Designing a minibinder against Hcp

The target is Hcp from a gammaproteobacterium, the protein that builds the tube of the type VI secretion system. The structures and binding effects described here are all computed, and nothing has been measured.

Target sequence: MSIFVKYGDIQGQAEDSGHKNWMKVESMEWGINRSVASDTAVRGGREVGSVTSSDIKIVRRADRATPKLVMEATLGDGTDVEIHVTQRGKGSGEETYLKYTLQNAIISGYFTAADQDQKPVEHIVISFTQFTVEFTPYDESGNPEAPEMVGFDLATNDKV

Starting binder, 81 residues: DEVRVTETPRAAIFLMRDDAGNAALLILPAPPGRRDSDDDSPERRRANRRYYRAALEKIVRLGDDPLLRRSAPTIEAYLSQ

This is the structural model for those sequences.
């Protein structure tokens, strides 16, 4: 499994033919939750709040993208971000089975640390105003089936 | 351990160092649409620091970095002023 990130025009060092010069990241974490208020019943039911999303958190190792990521964190006004989660295909390539898109994404936190033995680690928190999620199933022969997709606008709290 | 801070209208920057030669850098940018002016008033700083505290919690959850974990209380105390 690999995770590739295209952060606007920032060039990383990924070699995969489908993700050339994307950033390869070691991990990604994201959650969606909806608040529920149940201390007062209205019309015989539970009151349900708006959908909220956490920011996306990624962990990677420093590479040629690092200077532009730091610049984006300090000076950026927002851009589009695409995240692909891949699996080993039936050939020699990577197959994307999960795709996230983020609109108007900004970096809300950037952390880096180094020790004497490794390339610096980078932790990046990305905030955004819209997202989509696309899942591509693969059949037993390894062929893609029709993808399933959903999107949401966090600023208006509506499906897109 | 040492934490050095630079706070501007656009970001809070924390440099962390220990006696063993380890170093870490944390950048917490202000929100771009509302925090990109030269406004350095106490009210603007308080609003920015609330945003930075939320960002700090998210970044600390990402990892086990010992220097960040040891420095986090100092950073939080600064951001609570």
């Amino acid at each position: 499994m690999s995770i590739f990130v295209k952060y606007g025009d920032i060039q990383g060092q990924a070699e995969d033919s489908g993700h050339k010069n994307w950033m390869k990241v070691e991990s990604m974490e994201w959650g969606i939750n909806r608040s529920v208020a149940s201390d007062t019943a209205v019309r015989g039911g539970r009151e349900v709040g708006s959908v909220t999303s956490s920011d996306i958190k990624i962990v990677r190792r420093a590479d040629r993208a690092t200077p532009k990521l730091v610049m984006e964190a300090t000076l950026g006004d927002g851009t589009d971000v695409e995240i692909h989660v891949t699996q080993r295909g039936k050939g020699s390539g990577e197959e994307t089975y999960l795709k996230y898109t983020l609109q108007n994404a900004i970096i809300s936190g950037y952390f880096t640390a180094a020790d004497q033995d490794q390339k610096p680690v980078e932790h990046i928190v990305i905030s955004f105003t819209q997202f989509t999620v696309e899942f591509t199933p693969y059949d037993e022969s390894g062929n893609p089936e029709a993808p399933e997709m959903v999107g949401f606008d966090l600023a208006t709290n509506d499906k897109v | 351990d040492e934490v050095r801070v630079t706070e501007t209208p656009r970001a809070a920057i924390f440099l962390m160092r220990d006696d063993a030669g380890n170093a870490a850098l944390l950048i917490l940018p202000a929100p771009p649409g509302r925090r990109d002016s030269d406004d350095d008033s106490p009210e603007r700083r308080r609003a920015n620091r609330r945003y930075y505290r939320a960002a700090l919690e998210k970044i600390v959850r990402l990892g086990d970095d010992p220097l960040l974990r040891r420095s986090a209380p100092t950073i939080e105390a600064y951001l609570s002023q």

The binder lays its third strand alongside a target strand, with backbone hydrogen bonds from Ala23, Leu25 and Ile27 to the target's Ala114, Thr112 and Tyr110. Binder residues Met16, Ala24, Leu26, Ile59, Asp65 and Leu68 gather around the target's Phe111. The binder's first helix lies across the target's Asp55, Lys57, His123 and Val125, while Pro29 and Pro32 reach the target's Ala73, Ser108 and Ile106.

Each step makes one or more swaps in the binder and is compared with the reference, the best design up to that point.

1. The swaps are K58E/R61E, both in the first helix. Lys58 forms a salt bridge with the target's Asp55 and touches Lys57 and Val125, while Arg61 sits near the like-charged Lys57. Predicted affinity is higher, and this design becomes the reference. Glu58 touches the same residues, though it now faces a like charge in Asp55, and Glu61 only grazes Lys57. Removing positive charge around the target's lysine may outweigh the lost salt bridge, but the two swaps cannot be judged separately.

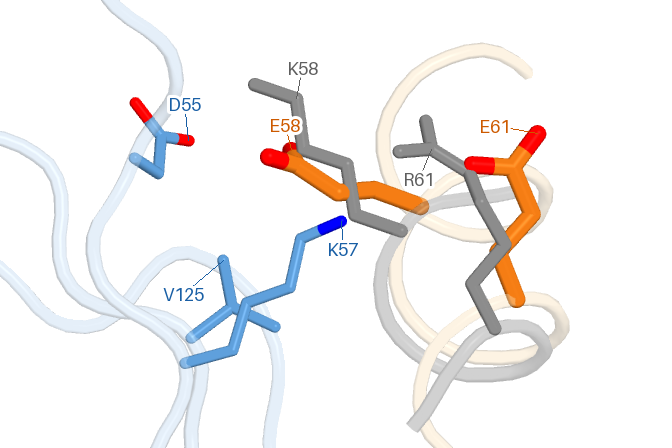
K58E/R61E beside the target's Asp55, Lys57 and Val125, with old side chains gray, new ones orange and target residues blue. These views use one predicted model apiece and draw its polar contacts as dashes; the description keeps to bonds found in a majority of the models.

2. Y52Q/I59M also falls in the first helix. Tyr52 has no lasting contact with the target, whereas Ile59 rests against its Gly109, Tyr110, Phe111, His123 and Val125. The pair is predicted to improve binding and is carried forward. Gln52 stays off the target, and Met59 has the same neighbors as isoleucine. A flexible methionine may fit this patch more closely, although the contacts do not explain the gain.

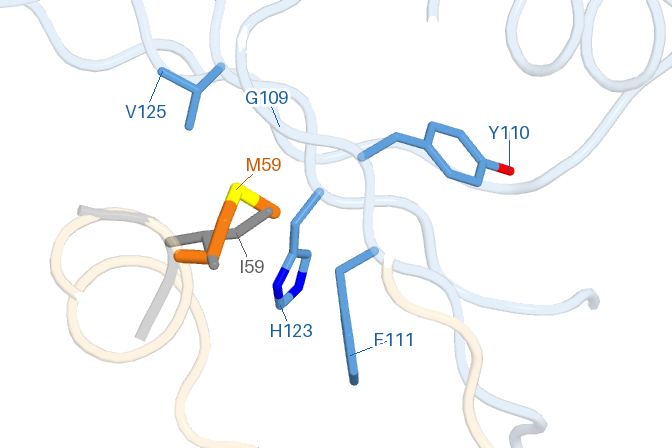
I59M with the target's Gly109, Tyr110, Phe111, His123 and Val125.

3. Next comes A11K/L28V/L62I. Ala11 brushes the target's Thr74, Leu28 brushes Ser108 and Gly109, and Leu62 touches Lys57 and His123. The result is expected to be a much weaker binder and is set aside. Lys11 leans on Thr74, Val28 has no stable target contact, and Ile62 keeps Lys57 but loses His123. Poorer filling at 28 or 62 could be responsible, but no swap is isolated.

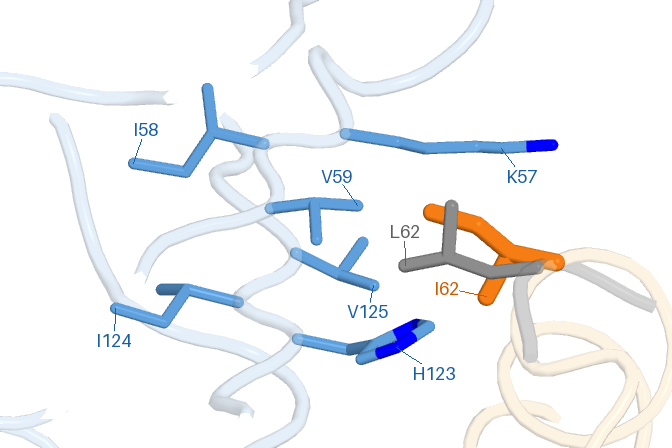
L62I with the target's Lys57, Val59, His123 and Val125.

4. L28H changes only the third-strand leucine that lightly touches the target's Ser108 and Gly109. Predicted affinity is far lower, so the reference stands. His28 makes the same faint contacts, while the binder's Met59 loses the target's His123. Leucine may matter mainly by supporting the binder's own strand and helix, a job that both polar histidine and shorter valine could do poorly.

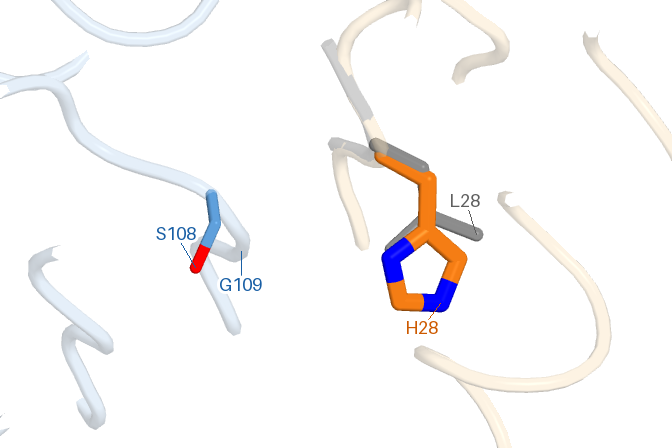
L28H next to the target's Ser108 and Gly109.

5. P32R replaces a loop proline that lies against the target's Ile106. This swap is predicted to improve binding and joins the reference. Arg32 keeps Ile106 and hydrogen bonds to the backbones and side chains of the target's Asn104 and Ser127. Elsewhere, the binder's Arg10 bonds to the backbone of Leu75, and its Ile13 meets Thr74. Arginine probably helps by reaching polar groups with hydrogen bond donors that proline lacks.

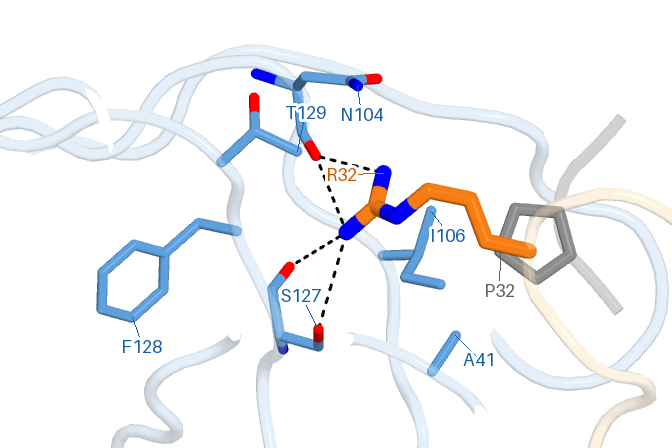
P32R with the target's Asn104, Ile106, Ser127 and Thr129.

6. R10N alters the loop arginine that touches the target's Leu75 and bonds to its backbone. The design is expected to be a weaker binder and is dropped. Asn10 still touches Leu75 but makes no hydrogen bond, and the binder's Asp36 comes near the target's like-charged Asp77. The loss of reach, of positive charge, or of both may account for the decline.

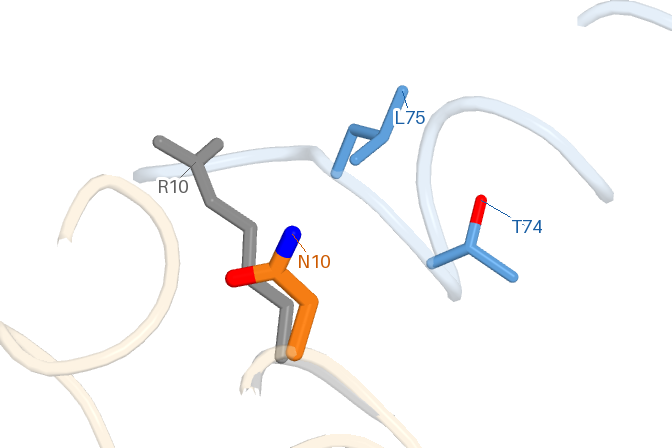
R10N beside the target's Thr74 and Leu75.

7. I27N lies in the paired strand. Ile27 bonds to the backbone of the target's Tyr110, and it nestles against that residue, Val70, Ala73 and Thr74. The swap is predicted to impair binding severely and is not kept. Asn27 retains Tyr110 and hydrogen bonds to Thr74, but loses Val70 and Ala73. The binder's Arg35 gains a bond to Ala73, while Arg10 loses its bond and Ile13 leaves Thr74. New hydrogen bonds apparently cannot replace a nonpolar side chain in this largely hydrophobic spot.

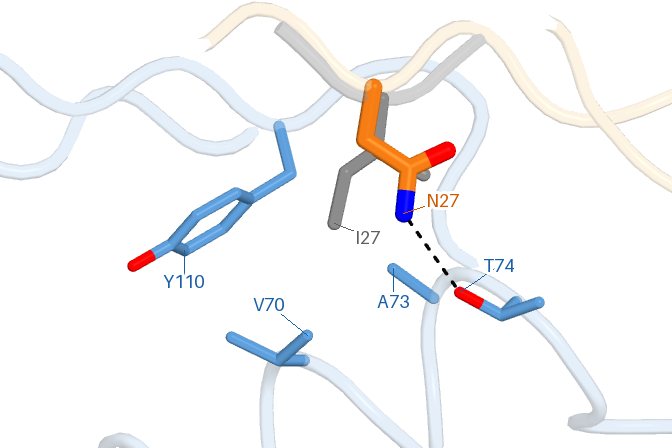
I27N among the target's Val70, Ala73, Thr74 and Tyr110.

8. In M59W/D65S, the outgoing methionine covers the target's Gly109 to Phe111, His123 and Val125, and the loop aspartate touches Phe111. Predicted affinity is about the same, and the reference is retained. Trp59 and Ser65 keep those partners, though the binder's Leu62 loses the target's Lys57 and its Glu58 no longer sits close to Asp55. Position 59 seems to have room for a large ring, with no evident benefit in this pairing.

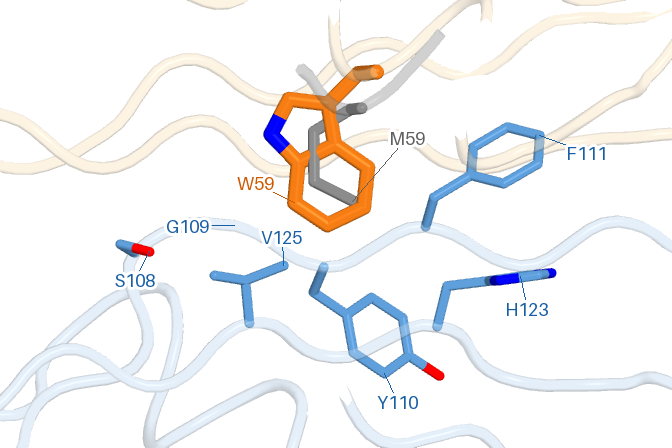
M59W with the target's Gly109, Tyr110, Phe111, His123 and Val125.

9. R32E/A54D/L62F spans the loop and first helix. Arg32 bonds to the target's Asn104 and Ser127 and touches Ile106, Ala54 has no persistent contact, and Leu62 meets Lys57 and His123. Binding is predicted to be essentially unchanged, so none of these is adopted here. Glu32 keeps only Ile106, and Asp54 stays clear of the target. Phe62 extends to the target's Val59, Ile124 and Val125 as well as leucine's partners. A gain at 62 may be cancelling a loss at 32.

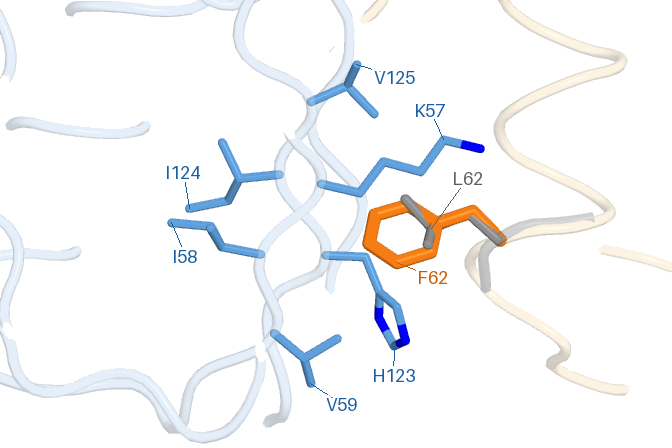
L62F with the target's Lys57, Val59, His123, Ile124 and Val125.

10. R32K/M59A replaces the arginine bonded to the target's Asn104 and Ser127, along with the methionine beside its Phe111 and His123. Predicted affinity is much lower, and the pair is discarded. The model cannot place this binder reliably, so no new contacts can be described. Alanine may leave a gap that isoleucine, methionine and tryptophan all fill, and lysine may add to the damage.

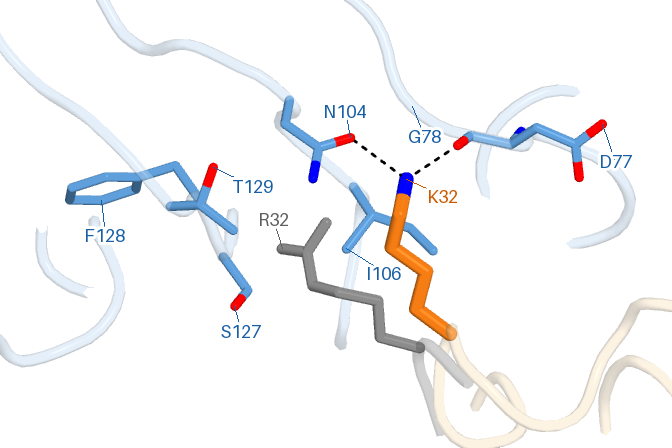
R32K with the target's Asn104, Ile106, Ser127 and Thr129.

11. The swaps are P29Y/R34H. Pro29, in the third strand, touches the target's Ser108, and the loop residue Arg34 has no regular partner. A much weaker binder is expected, and the reference stays. Tyr29 contacts the target's Ala73, Thr74, Ser108 and Gly109 and makes a backbone bond to Ser108, while His34 remains unengaged. The binder shifts, gaining contacts that include a salt bridge from Glu61 to the target's Lys57, but its Arg10 and Ile13 leave the target helix. The bulky ring may force a poorer overall fit despite its added contacts.

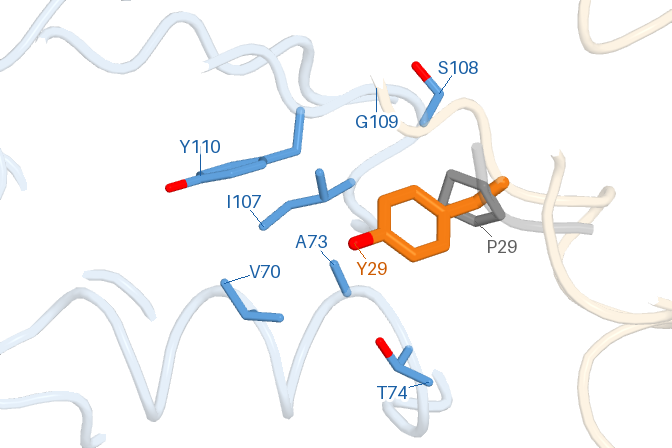
P29Y with the target's Ala73, Thr74, Ser108 and Gly109.

12. Now take A55S/L62F/D65N. Ala55 skims the target's Arg43 and Ser108, Leu62 touches Lys57 and His123, and Asp65 touches Phe111. Together the swaps are predicted to improve binding, giving a new reference. Ser55 grazes Ser108, Asn65 keeps Phe111, and Phe62 spreads across the target's Lys57, Ile58, Val59, His123, Ile124 and Val125. The broader packing is a plausible cause, consistent with step 9, though phenylalanine is not tested alone. The binder's Arg10 loses its bond to Leu75, so that bond appears dispensable here.

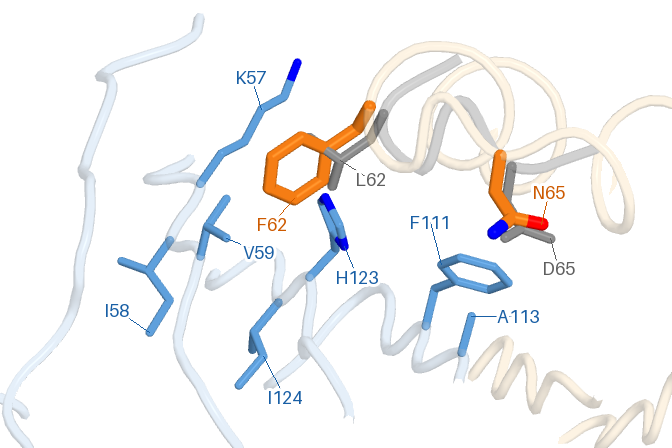
L62F/D65N with the target's Lys57, Val59, Phe111, His123 and Ile124.

13. A23V changes a strand residue whose backbone bonds to the target's Ala114. Predicted affinity holds roughly level, and alanine stays. Val23 makes the same bond, while the binder's Phe62 loses the target's Ile58. A contact made through the backbone is probably indifferent to this small side-chain change.

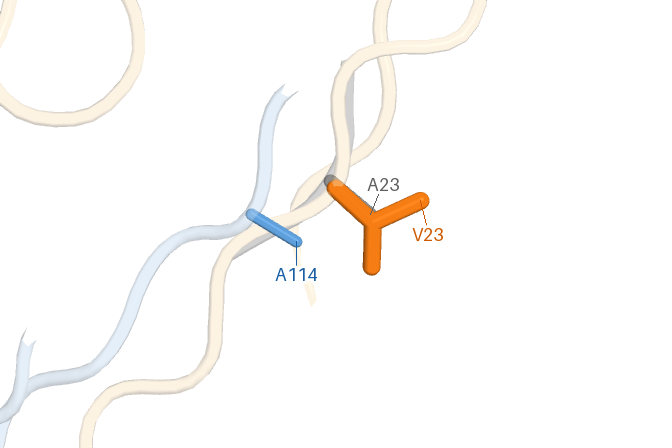
A23V opposite the target's Ala114.

14. In R32K/E58A, the outgoing arginine bonds to the target's Asn104 and Ser127 and touches Ile106 and Thr129. Glu58, still near the target's Asp55 and Val125, now bonds to Asn33 and forms a salt bridge with Lys57. The pair is predicted to impair binding and is left behind. Lys32 merely brushes the target's Asp77, and Ala58 has no settled contact. The binder's Arg10 regains its Leu75 bond and pairs with Asp77, which does not compensate. Either lost set of polar contacts could explain the drop, and lysine does not reproduce arginine's bonds despite sharing its charge.

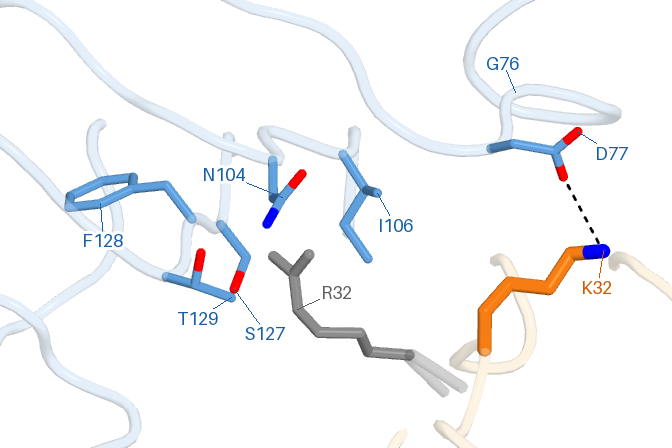
R32K with the target's Asp77, Asn104, Ile106 and Ser127.

15. A11H/L25S/L68W touches two strands and the second helix. Ala11 contacts the target's Thr74, Leu25 both bonds to and rests against Thr112, and Leu68 meets Phe111. Predicted affinity falls sharply, leaving the reference in place. His11 adds a bond to the Thr74 backbone, Ser25 keeps only its backbone bond, and Trp68 still touches Phe111. The binder moves, and its Ile13, Ile27 and Glu58 lose their packing with the target's Thr74, Val70 and Lys57, respectively. Lost nonpolar contact at 25 or crowding at 11 or 68 could each contribute.

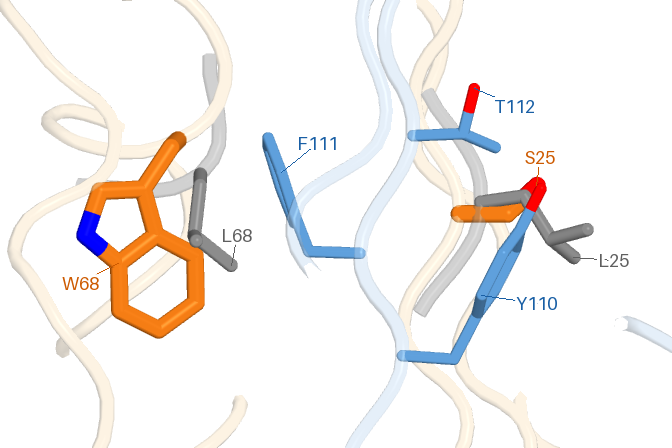
L25S/L68W with the target's Tyr110, Phe111 and Thr112.

The best design overall comes from step 12 and carries P32R/Y52Q/A55S/K58E/I59M/R61E/L62F/D65N. It is expected to be a much stronger binder than the start, and its interface is modelled with confidence.

Final binder: DEVRVTETPRAAIFLMRDDAGNAALLILPAPRGRRDSDDDSPERRRANRRYQRASLEEMVEFGDNPLLRRSAPTIEAYLSQ

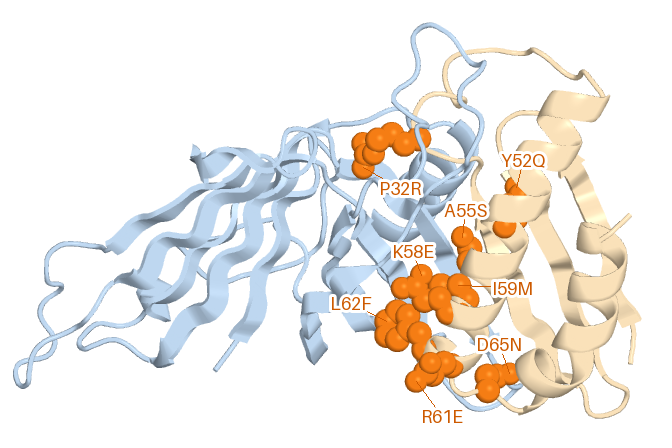
The whole final complex, with the target pale blue, the binder pale orange and side chains that differ from the start as orange spheres.

For this target, the predictions favor a binder strand paired through positions 23, 25 and 27 with the target's Ala114, Thr112 and Tyr110, and nonpolar side chains around its Phe111. The clearest single-swap evidence supports isoleucine at 27 against the target helix, leucine at 28, arginine at 32 reaching Asn104 and Ser127, and arginine over asparagine at 10. Combined swaps suggest a sizeable hydrophobic residue at 59, phenylalanine at 62 and glutamates at 58 and 61 near the target's Lys57.

The predictions disfavor asparagine at 27 and histidine at 28. With less certainty, they also warn against lysine at 32, trimming 25, 58 or 59, and adding bulk at 11, 29 or 68.